# Sequence Variants of an Antibody Fv Against an Actinomycete Response Regulator

The target is a response regulator transcription factor from Actinomycetes, shown here as a sequence that may be one domain of it.

Target sequence: MEHLDSGGGLGLSTRDLAVLGMLASGADIAQIASALNYSGRTIKNIIHGITNTLGVNNRTQAVAYVVRAGLL

Starting antibody Fv, with VH called HC and VL called LC, each numbered sequentially from its first residue: VH: QVHLQQSGAELLRPGTSVKMSCKASGYTNPIYLMGWTKQRPGHGLEWIGDILPSDDDTNYNEKFKGKATLTADKSSSTAYMQFSSLTSEDSAIYYCARTEHDLKENEKKEYWGQGTSVTVSS VL: DIILTQDELSNPVTSGESVSISCRSSKSVVSRIGYNLLNWFLQRPGQSPQLLIYLASKRASGVSDRFSGSGSGTDFTLEISRVKAEDVGVYYCQQVRELPVTFGGGTKLEIK

A model of the two together, with the target as the first chain:
């Protein structure tokens, strides 16, 4: 279970996966912030980290990437 | 459980346009990509592009940019691909494919339509 | 574009045998987070493609455990144990690491 080629120190954390899953479900930043008890600013920072980690330009591309790849 | 029904075969003249459809029925996940793939006899499979209907985000293979237009109607669960300025090189079978990711089951699900045959005659 | 190369099988396969199908990528298909973004499909005669394997080794729902995928980076293998008549068709690998999505040229499986 620890393996699935998750990558080294630039992988996605459990928190990153939760945010990404909600983005994939169509949630906006305010909805994600409310659900996870974070500020909108924190969610924006998390999303920016996710896009950098995946190598995509924005959250829409991150969602498409995850769906196309079957990641999570 | 999901079924993709594509529109019927087309016999067309060069220089015209065609718009084909792909309708999903059955239980569907709201988070999905609809992709389109060309298959010519003896030429394997060539990806045309896909659309993320929630954001109307489209991605095209550069070879088909300006040629293909992908759209979707979420209320009818139908995706469309329009080809313009048809030539004989466009004669092929065109498949739609719906890719869903079930986040609870952590599983990729992919469904393919039966294909639409397009024949462009001179 | 990432080019995927598949070898031909030299001869029809005897029912009940095992067979391996190769796919080589011109560029690594490993995502930035370490997943191999390579899929396998079967297209049976007269049918549309069916997803067999994704993430190089993960079997799609409803696919027989006679199918297994392996490999990483640029070299991948699909193994089919106890080949049956229903396995006849063309096998394609596909990469989704980067756009455009590309497919291999296909490997035809025939049973003698």
């Amino acid at each position: 279970m620890e393996h699935l080629d998750s990558g080294g120190g630039l992988g996605l954390s459990t928190r990153d996966l939760a945010v990404l899953g909600m983005l994939a479900s169509g949630a906006d930043i305010a909805q994600i912030a409310s659900a996870l008890n974070y500020s909108g600013r924190t969610i924006k920072n998390i999303i920016h980290g996710i896009t950098n980690t995946l190598g995509v330009n924005n959250r829409t591309q991150a969602v498409a990437y995850v769906v196309r790849a079957g990641l999570l | 459980q999901v079924h993709l029904q594509q529109s019927g075969a087309e016999l067309l003249r060069p220089g015209t346009s065609v718009k084909m459809s792909c309708k999903a029925s059955g239980y569907t996940n709201p988070i999905y990509l609809m992709g389109w793939t060309k298959q010519r006899p003896g030429h394997g499979l060539e990806w045309i592009g896909d659309i993320l209907p929630s954001d109307d985000d489209t991605n095209y293979n550069e070879k088909f940019k300006g040629k293909a237009t992908l759209t979707a109607d979420k209320s009818s669960s139908t995706a469309y691909m329009q080809f313009s300025s048809l030539t004989s090189e466009d004669s092929a079978i065109y498949y739609c494919a719906r890719t869903e990711h079930d986040l609870k089951e952590n599983e990729k699900k992919e469904y393919w339509g039966q294909g639409t045959s397009v024949t462009v005659s001179s | 574009d990432i080019i995927l190369t598949q070898d031909e099988l030299s001869n029809p396969v005897t029912s009940g045998e095992s067979v391996s199908i190769s796919c080589r990528s011109s560029k690594s298909v490993v995502s930035r987070i370490g997943y191999n973004l390579l899929n396998w499909f079967l297209q049976r005669p007269g049918q549309s493609p069916q997803l067999l394997i994704y993430l190089a080794s993960k079997r799609a729902s409803g696919v027989s455990d006679r199918f297994s995928g392996s490999g990483s980076g640029t070299d991948f293998t699909l193994e089919i144990s106890r080949v049956k008549a229903e396995d006849v068709g063309v096998y394609y690998c596909q990469q989704v690491r980067e756009l455009p999505v590309t497919f291999g040229g296909g490997t035809k499986l025939e049973i003698k």

The structures are computed, and so is every effect on binding: each is a call based on how a structure prediction model scored the interface, not a measurement.

## HC Lys108 to Trp

With HC Lys108 to Trp, the binder is predicted to bind the target much less tightly, so the starting design remains the reference. Lys108 sits in the third heavy-chain loop (CDR-H3). In the reference its side chain hydrogen-bonds to the backbone of target Arg68 and rests against target Gly70. The model cannot place Trp108 with confidence, so no new contacts can be read. Trp is bulkier and lacks the positive charge of Lys, which plausibly makes it a poor substitute here.

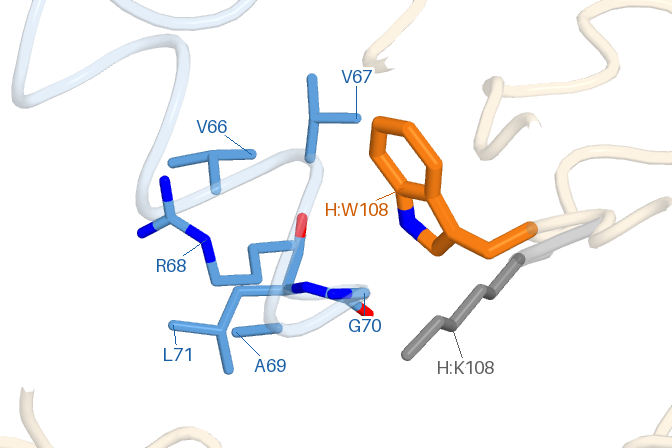
Close-up of HC Lys108 to Trp, with the variant laid onto the earlier design's pose: old side chain gray, new one orange, and target residues including Arg68 and Gly70 blue. Each close-up shows one of several predicted models, with close polar atoms joined by dashes; the text counts only contacts that most of the models share.

## LC Leu37 to Tyr

Now, when it comes to LC Leu37 to Tyr, predicted binding to the target gets worse, and the reference is kept. Leu37, in CDR-L1, packs against target Tyr65 and Ala69. Tyr37 keeps both contacts and adds target Leu71. Nearby, HC Ile31 gains target Gly26, LC Arg32 gains target Leu54 and LC Ile33 gains target Leu71. More contact therefore does not bring a better prediction. One possible reason is that the larger, more polar Tyr suits this spot less well than Leu.

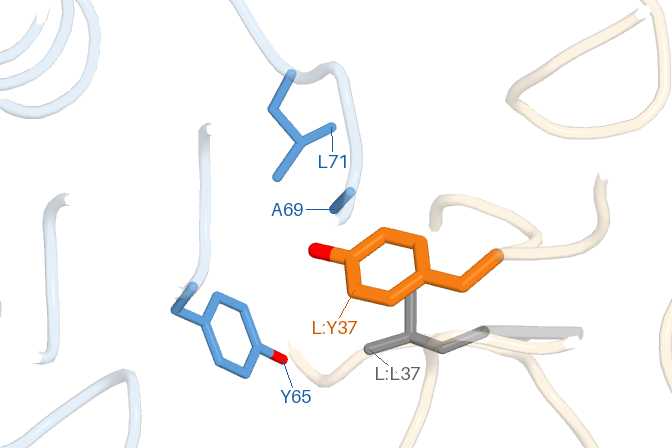
Close-up of LC Leu37 to Tyr, with target Tyr65, Ala69 and Leu71.

## HC Thr99 to Ile and LC Leu37 to Val

The HC Thr99 to Ile, LC Leu37 to Val variant's predicted grip on the target is about as tight as before, and the reference is not replaced. In CDR-H3, Ile99 packs on target Val67 just as Thr99 does. In CDR-L1, the shorter Val37 still reaches target Ala69 but gives up target Tyr65, while HC Ile31 gains target Gly26. The two replacements are made together, so a small gain from one could be hiding a small loss from the other.

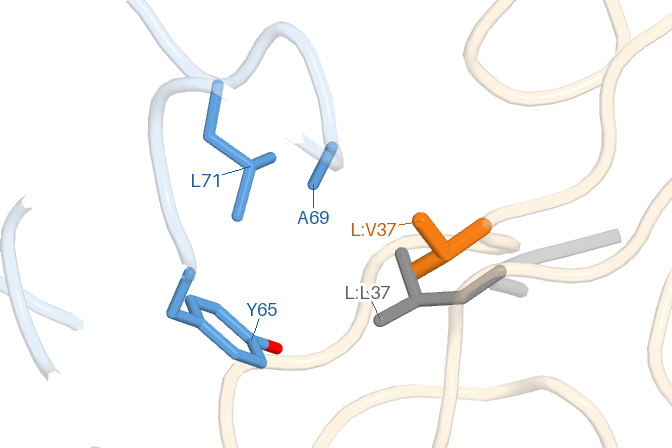
Close-up of LC Leu37 to Val, with target Tyr65, Ala69 and Leu71.

## LC Val101 to Pro

With LC Val101 to Pro, the binder is predicted to bind the target less tightly, and the reference stands. Val101 lies in CDR-L3 at the edge of the interface, where it only grazes target Arg68. Pro101 makes the same marginal contact, and HC Ile31 picks up target Gly26. Nothing in these contacts accounts for the decline.

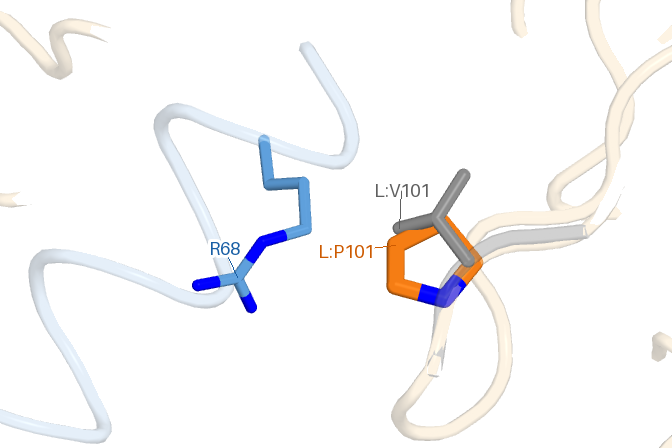
Close-up of LC Val101 to Pro, with target Arg68.

## HC Leu33 to Pro and LC Leu99 to Thr

Now, when it comes to HC Leu33 to Pro with LC Leu99 to Thr, predicted binding gets much worse, and the reference is retained. Leu33, in CDR-H1, packs on target Ala64, Val67 and Arg68. Leu99, in CDR-L3, also lies against Arg68, so both replacements alter the surroundings of one target side chain. Neither new residue is placed reliably. Both changes remove a sizeable nonpolar side chain, which may contribute to the loss, but the pair does not show which matters more.

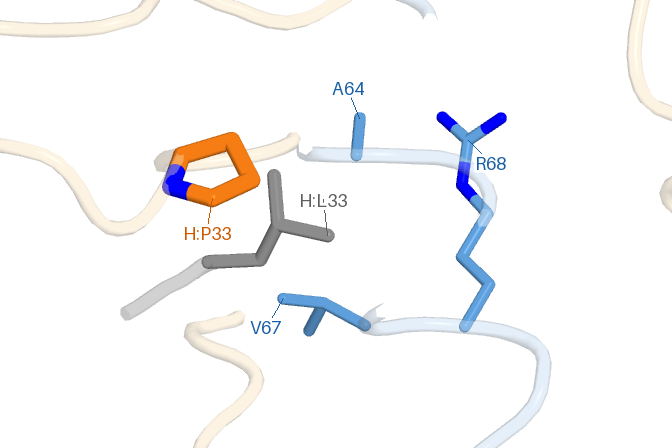
Close-up of HC Leu33 to Pro, with target Ala64, Val67 and Arg68.

## LC Gly34 to Tyr

The LC Gly34 to Tyr variant's grip on the target is predicted to be neither clearly tighter nor clearly looser, so the reference does not change. Gly34, in CDR-L1, has only a marginal contact with target Leu4. Tyr34 instead packs on target Leu10, and HC Ile31 gains target Gly26. The position accepts a large aromatic side chain, yet the added contact brings no visible benefit.

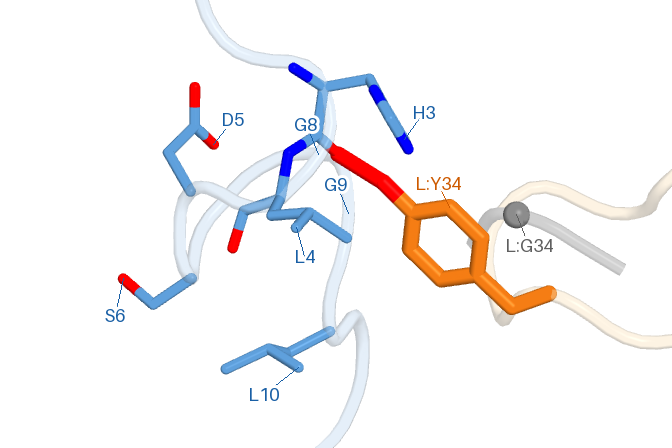
Close-up of LC Gly34 to Tyr, with target residues including Leu4 and Leu10.

## LC Asn36 to Gly

With LC Asn36 to Gly, the binder is predicted to bind the target about as tightly as before, and the reference carries on. Asn36 belongs to CDR-L1 but makes no lasting contact with the target, and neither does Gly36. Elsewhere, HC Ile31 gains target Gly26 and LC Ile33 gains target Leu71. Removing a side chain that does not engage the target plausibly costs little.

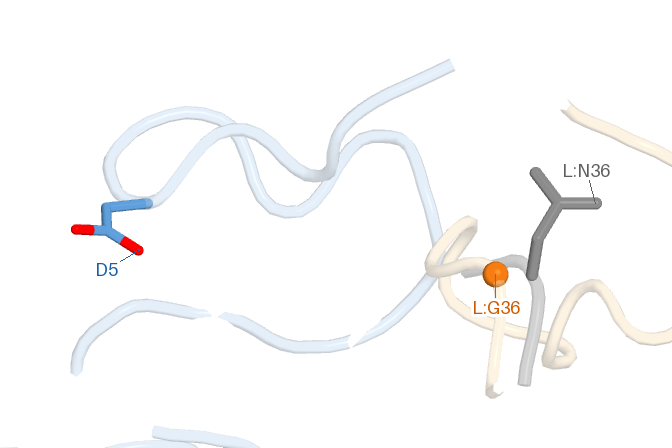
Close-up of LC Asn36 to Gly, with target Asp5.

## LC Ser31 to Gly

Now, when it comes to LC Ser31 to Gly, predicted binding stays about where it was, and so does the reference. Ser31, in CDR-L1, brushes target Tyr65, and Gly31 does the same. Around it, LC Leu37 loses its contact with Tyr65, while LC Arg32 gains target Leu54 and HC Ile31 gains target Gly26. The small Ser side chain seems to contribute little here.

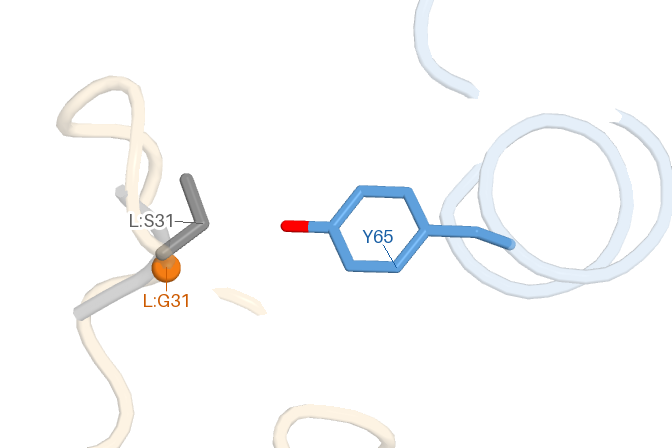
Close-up of LC Ser31 to Gly, with target Tyr65.

## HC Leu52 to Phe

The HC Leu52 to Phe variant's grip on the target is predicted to be much looser than before, and the reference is unchanged. Leu52, in CDR-H2, packs on target Val63, a nonpolar helical residue. Phe52 has no dependable predicted placement. It is as greasy as the residue it replaces but larger and aromatic, so size is a plausible source of the trouble.

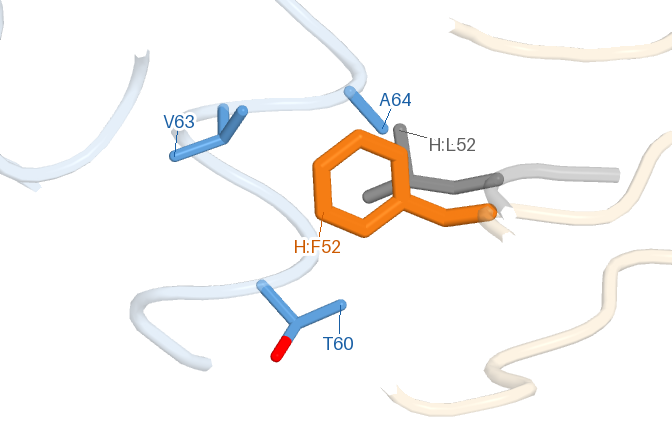
Close-up of HC Leu52 to Phe, with target Thr60, Val63 and Ala64.

## LC Val101 to Trp

With LC Val101 to Trp, the binder is predicted to bind the target far less tightly, and the reference holds. This is the CDR-L3 position that only skims target Arg68. The model gives no trustworthy placement for Trp101. The much greater bulk of Trp may be hard to accommodate, even where the original side chain does little direct work.

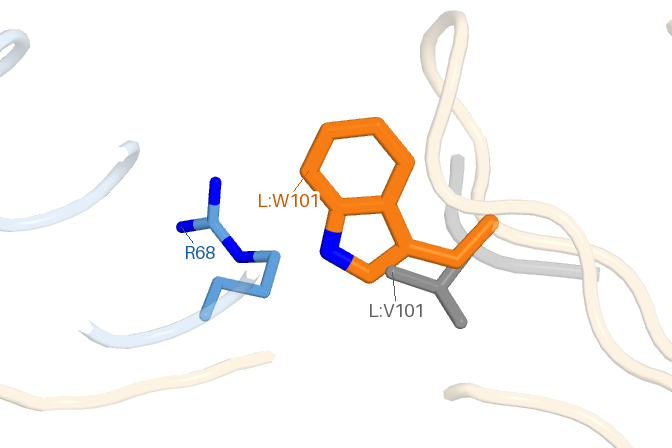
Close-up of LC Val101 to Trp, with the variant laid onto the earlier design's pose and target Arg68 shown.

## HC Glu107 to Val

Now, when it comes to HC Glu107 to Val, predicted binding to the target gets better, and this variant becomes the reference. Glu107 is in CDR-H3, next to Lys108, but has no steady contact with the target. Val107 has none either. The contacts therefore leave the improvement unexplained. Any benefit would have to be indirect, and nothing in the modelled interface shows how it arises.

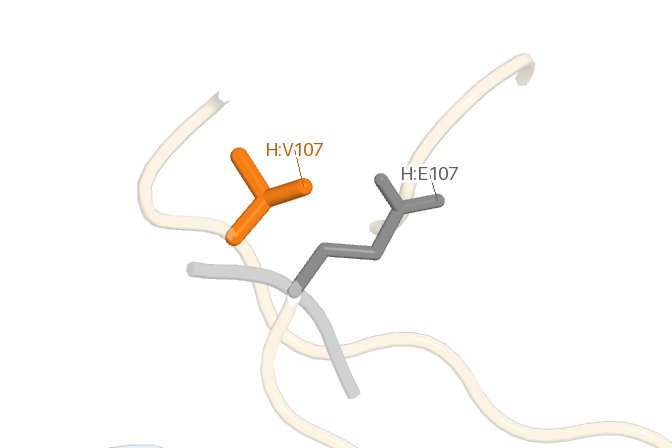
Close-up of HC Glu107 to Val, where no target residue is close enough to be drawn.

## HC Asp50 to Asn and HC Leu103 to Met

The HC Asp50 to Asn, HC Leu103 to Met variant's grip on the target is predicted to be much looser than that of the Val107 reference, which is kept. Asp50, in CDR-H2, forms a salt bridge with target Arg68. Leu103, in CDR-H3, makes only slight contact with target Leu72. Neither new side chain is modelled with confidence. Asn is neutral and cannot form that salt bridge, a likely contributor, though the pair does not isolate it.

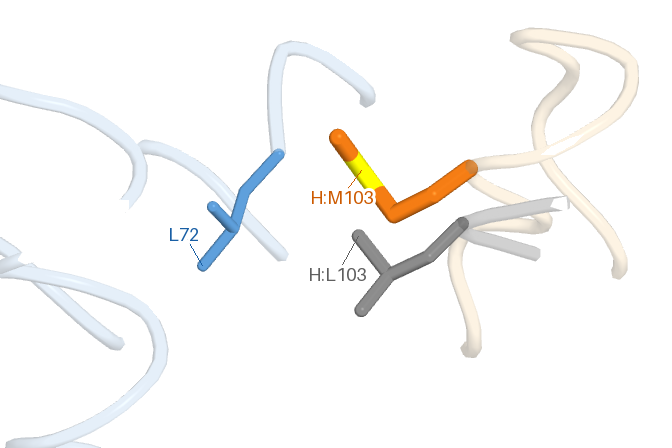
Close-up of HC Leu103 to Met, with the variant laid onto the earlier design's pose and target Leu72 shown.

## HC Lys108 to Trp, with Val107 in place

With HC Lys108 to Trp in the Val107 reference, the binder is again predicted to bind the target much less tightly, and the reference stays. Lys108 still hydrogen-bonds through its side chain to the backbone of target Arg68 and packs on target Gly70. Trp108 once more lacks a reliable placement. The same result in two backgrounds strengthens the inference that bulky, uncharged Trp is a poor replacement for Lys.

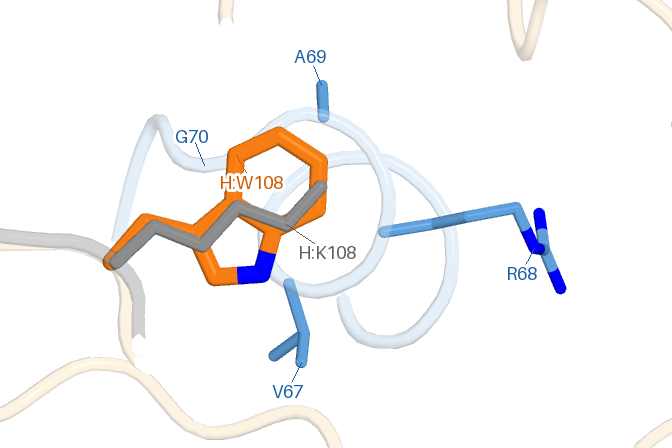
Close-up of HC Lys108 to Trp, with the variant laid onto the earlier design's pose and target Val67, Arg68, Ala69 and Gly70 shown.

## HC Leu52 to Thr and HC Ser54 to Asn

Now, when it comes to HC Leu52 to Thr with HC Ser54 to Asn, predicted binding gets worse, and the reference is not displaced. Both positions are in CDR-H2. Leu52 packs on target Val63, whereas Thr52 merely touches target Ala64. Ser54 has no steady contact, and Asn54 gains only faint ones with target Ala24 and Ser25. HC Asp55 also loses its hydrogen bond with target Thr60. The smaller, more polar Thr may fill the nonpolar site less well, but the two replacements are not separated.

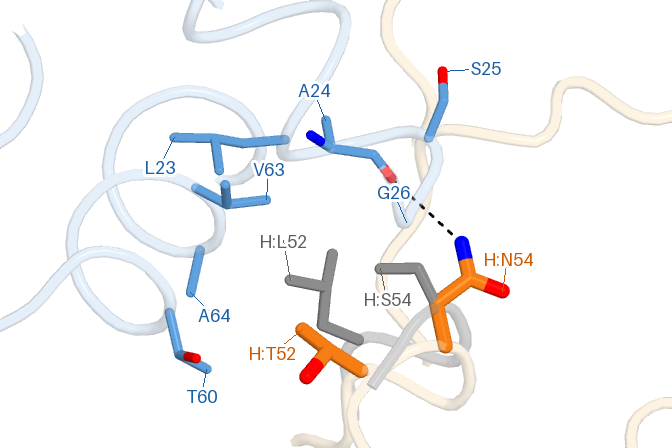
Close-up of HC Leu52 to Thr and HC Ser54 to Asn, with target residues including Ala24, Ser25, Val63 and Ala64.

## HC Ile31 to Leu and LC Val101 to Leu

The HC Ile31 to Leu, LC Val101 to Leu variant's grip on the target is predicted to be much looser than before, and the reference remains. In CDR-H1, Leu31 keeps the contact with target Ala24 and adds target Val67. In CDR-L3, Leu101 packs on target Arg68, which Val101 barely reaches. Both positions gain contact, so the contacts do not explain the large drop, and neither replacement can be singled out.

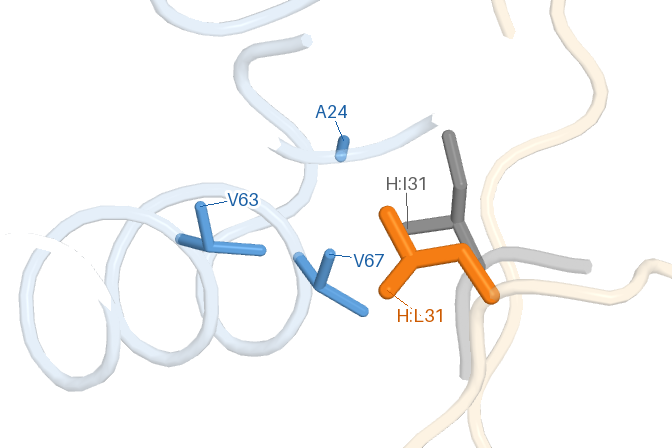
Close-up of HC Ile31 to Leu, with the old binder laid onto the new pose and target Ala24, Val63 and Val67 shown.

## HC Asp57 to Tyr and HC His101 to Trp

With HC Asp57 to Tyr and HC His101 to Trp, the binder is predicted to bind the target about equally tightly, and the reference persists. In CDR-H2, Asp57 packs on target Thr60, and Tyr57 extends to target Gln61 and Ala64. In CDR-H3, His101 packs on target Leu72 and hydrogen-bonds to its backbone. Trp101 packs on target Val66, Leu71 and Leu72 and bonds to the backbone of Leu71 instead. HC Leu103 gains target Gly21. The broader contact yields no clear net gain, and one replacement may be offsetting the other.

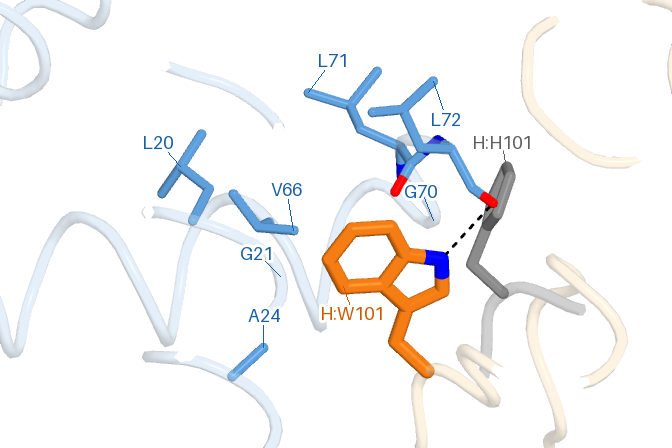
Close-up of HC His101 to Trp, with target residues including Val66, Leu71 and Leu72.

## HC Ser54 to Asn and HC Asp55 to Ile

Now, when it comes to HC Ser54 to Asn with HC Asp55 to Ile, predicted binding gets better, and this variant becomes the reference. Asn54 adds only slight contacts with target Ala24, Ser25 and Gly26. Asp55 gives up a hydrogen bond with target Thr60, but Ile55 packs on Thr60, Ala24 and Val63. HC Leu52 shifts from Val63 to target Ala64, HC Leu33 loses Ala64, and HC Thr99 loses target Val67. Nonpolar Ile plausibly suits Ala24 and Val63 better than charged Asp, though the gain belongs to the pair.

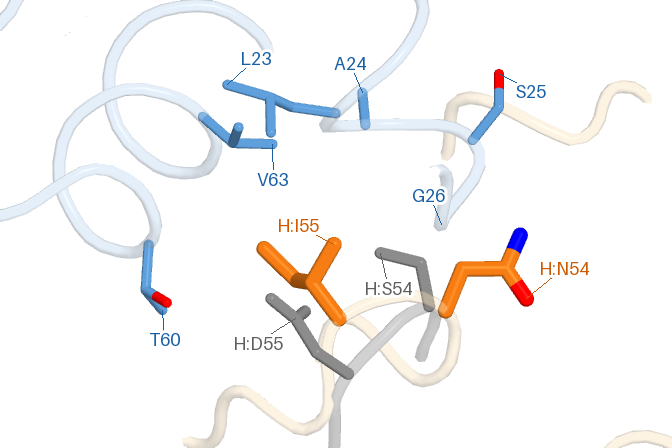
Close-up of HC Ser54 to Asn and HC Asp55 to Ile, with target residues including Ala24, Thr60 and Val63.

## HC Asp57 to Tyr, with Asn54 and Ile55 in place

The HC Asp57 to Tyr variant's grip on the target is predicted to be tighter than before, and it becomes the reference. Tyr57 keeps target Thr60 and adds target Gln61 and Ala64. In exchange, HC His101 loses its hydrogen bond to the backbone of target Leu72, and LC Ile33 trades target Leu54 for target Gly11. The larger aromatic surface of Tyr is a plausible reason for the gain. Here the replacement stands alone, without Trp101 and beside Ile55.

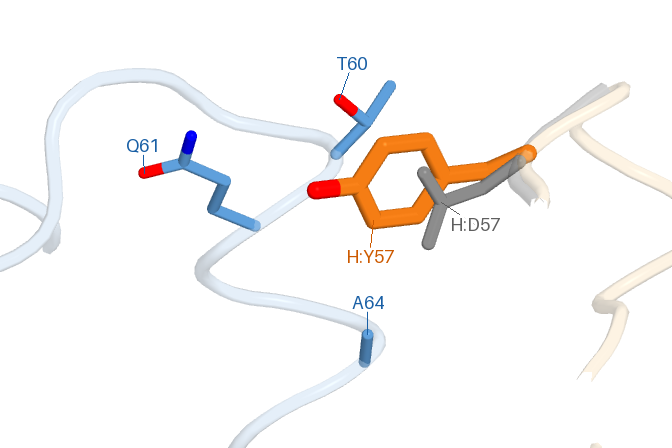
Close-up of HC Asp57 to Tyr, with target Thr60, Gln61 and Ala64.

## Final design

The best design overall is this last variant, which carries HC Ser54 to Asn, Asp55 to Ile, Asp57 to Tyr and Glu107 to Val. It is predicted to bind far better than the starting design.

Final antibody Fv, VH and VL: VH: QVHLQQSGAELLRPGTSVKMSCKASGYTNPIYLMGWTKQRPGHGLEWIGDILPNIDYTNYNEKFKGKATLTADKSSSTAYMQFSSLTSEDSAIYYCARTEHDLKENVKKEYWGQGTSVTVSS VL: DIILTQDELSNPVTSGESVSISCRSSKSVVSRIGYNLLNWFLQRPGQSPQLLIYLASKRASGVSDRFSGSGSGTDFTLEISRVKAEDVGVYYCQQVRELPVTFGGGTKLEIK

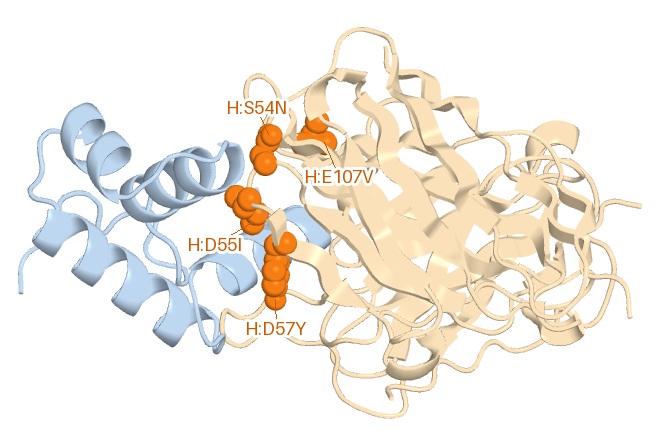
The whole final complex, with the target pale blue, the binder pale orange, and the side chains that differ from the start shown as orange spheres.

## What this target wants from a binder

The predictions favor a nonpolar and aromatic CDR-H2 surface against the target helix bearing Thr60, Gln61, Val63 and Ala64. Tyr at HC 57 improves the prediction when changed alone, and Ile at HC 55 does so together with Asn54. At HC 52, Leu is the best residue tried: Phe is much worse, and Thr is worse alongside Asn54.

Target Arg68 is the second center. The predictions favor keeping Asp at HC 50 for its salt bridge and Lys at HC 108 for its hydrogen bond to the Arg68 backbone. The evidence is firmer for Lys108, since Trp fails there twice, while Asp50 is tested only in a pair. Leu at HC 33 and LC 99 also packs on Arg68, and replacing both together is costly.

On the light chain, a mid-sized nonpolar residue suits position 37: Leu is retained, Tyr is worse, and Val is tolerated alongside Ile99. LC Val101 is best left alone, since Pro and Trp both weaken the prediction and Leu does so in a pair. LC positions 31, 34 and 36 tolerate the changes tried but offer no gain.

The main things to avoid are bulky aromatics at HC 52, HC 108 and LC 101 and, with less certainty, the loss of charge at HC 50. Extra contact alone is not a reliable guide: Tyr37 gains contact and does worse, while Val107 touches nothing on the target and does better.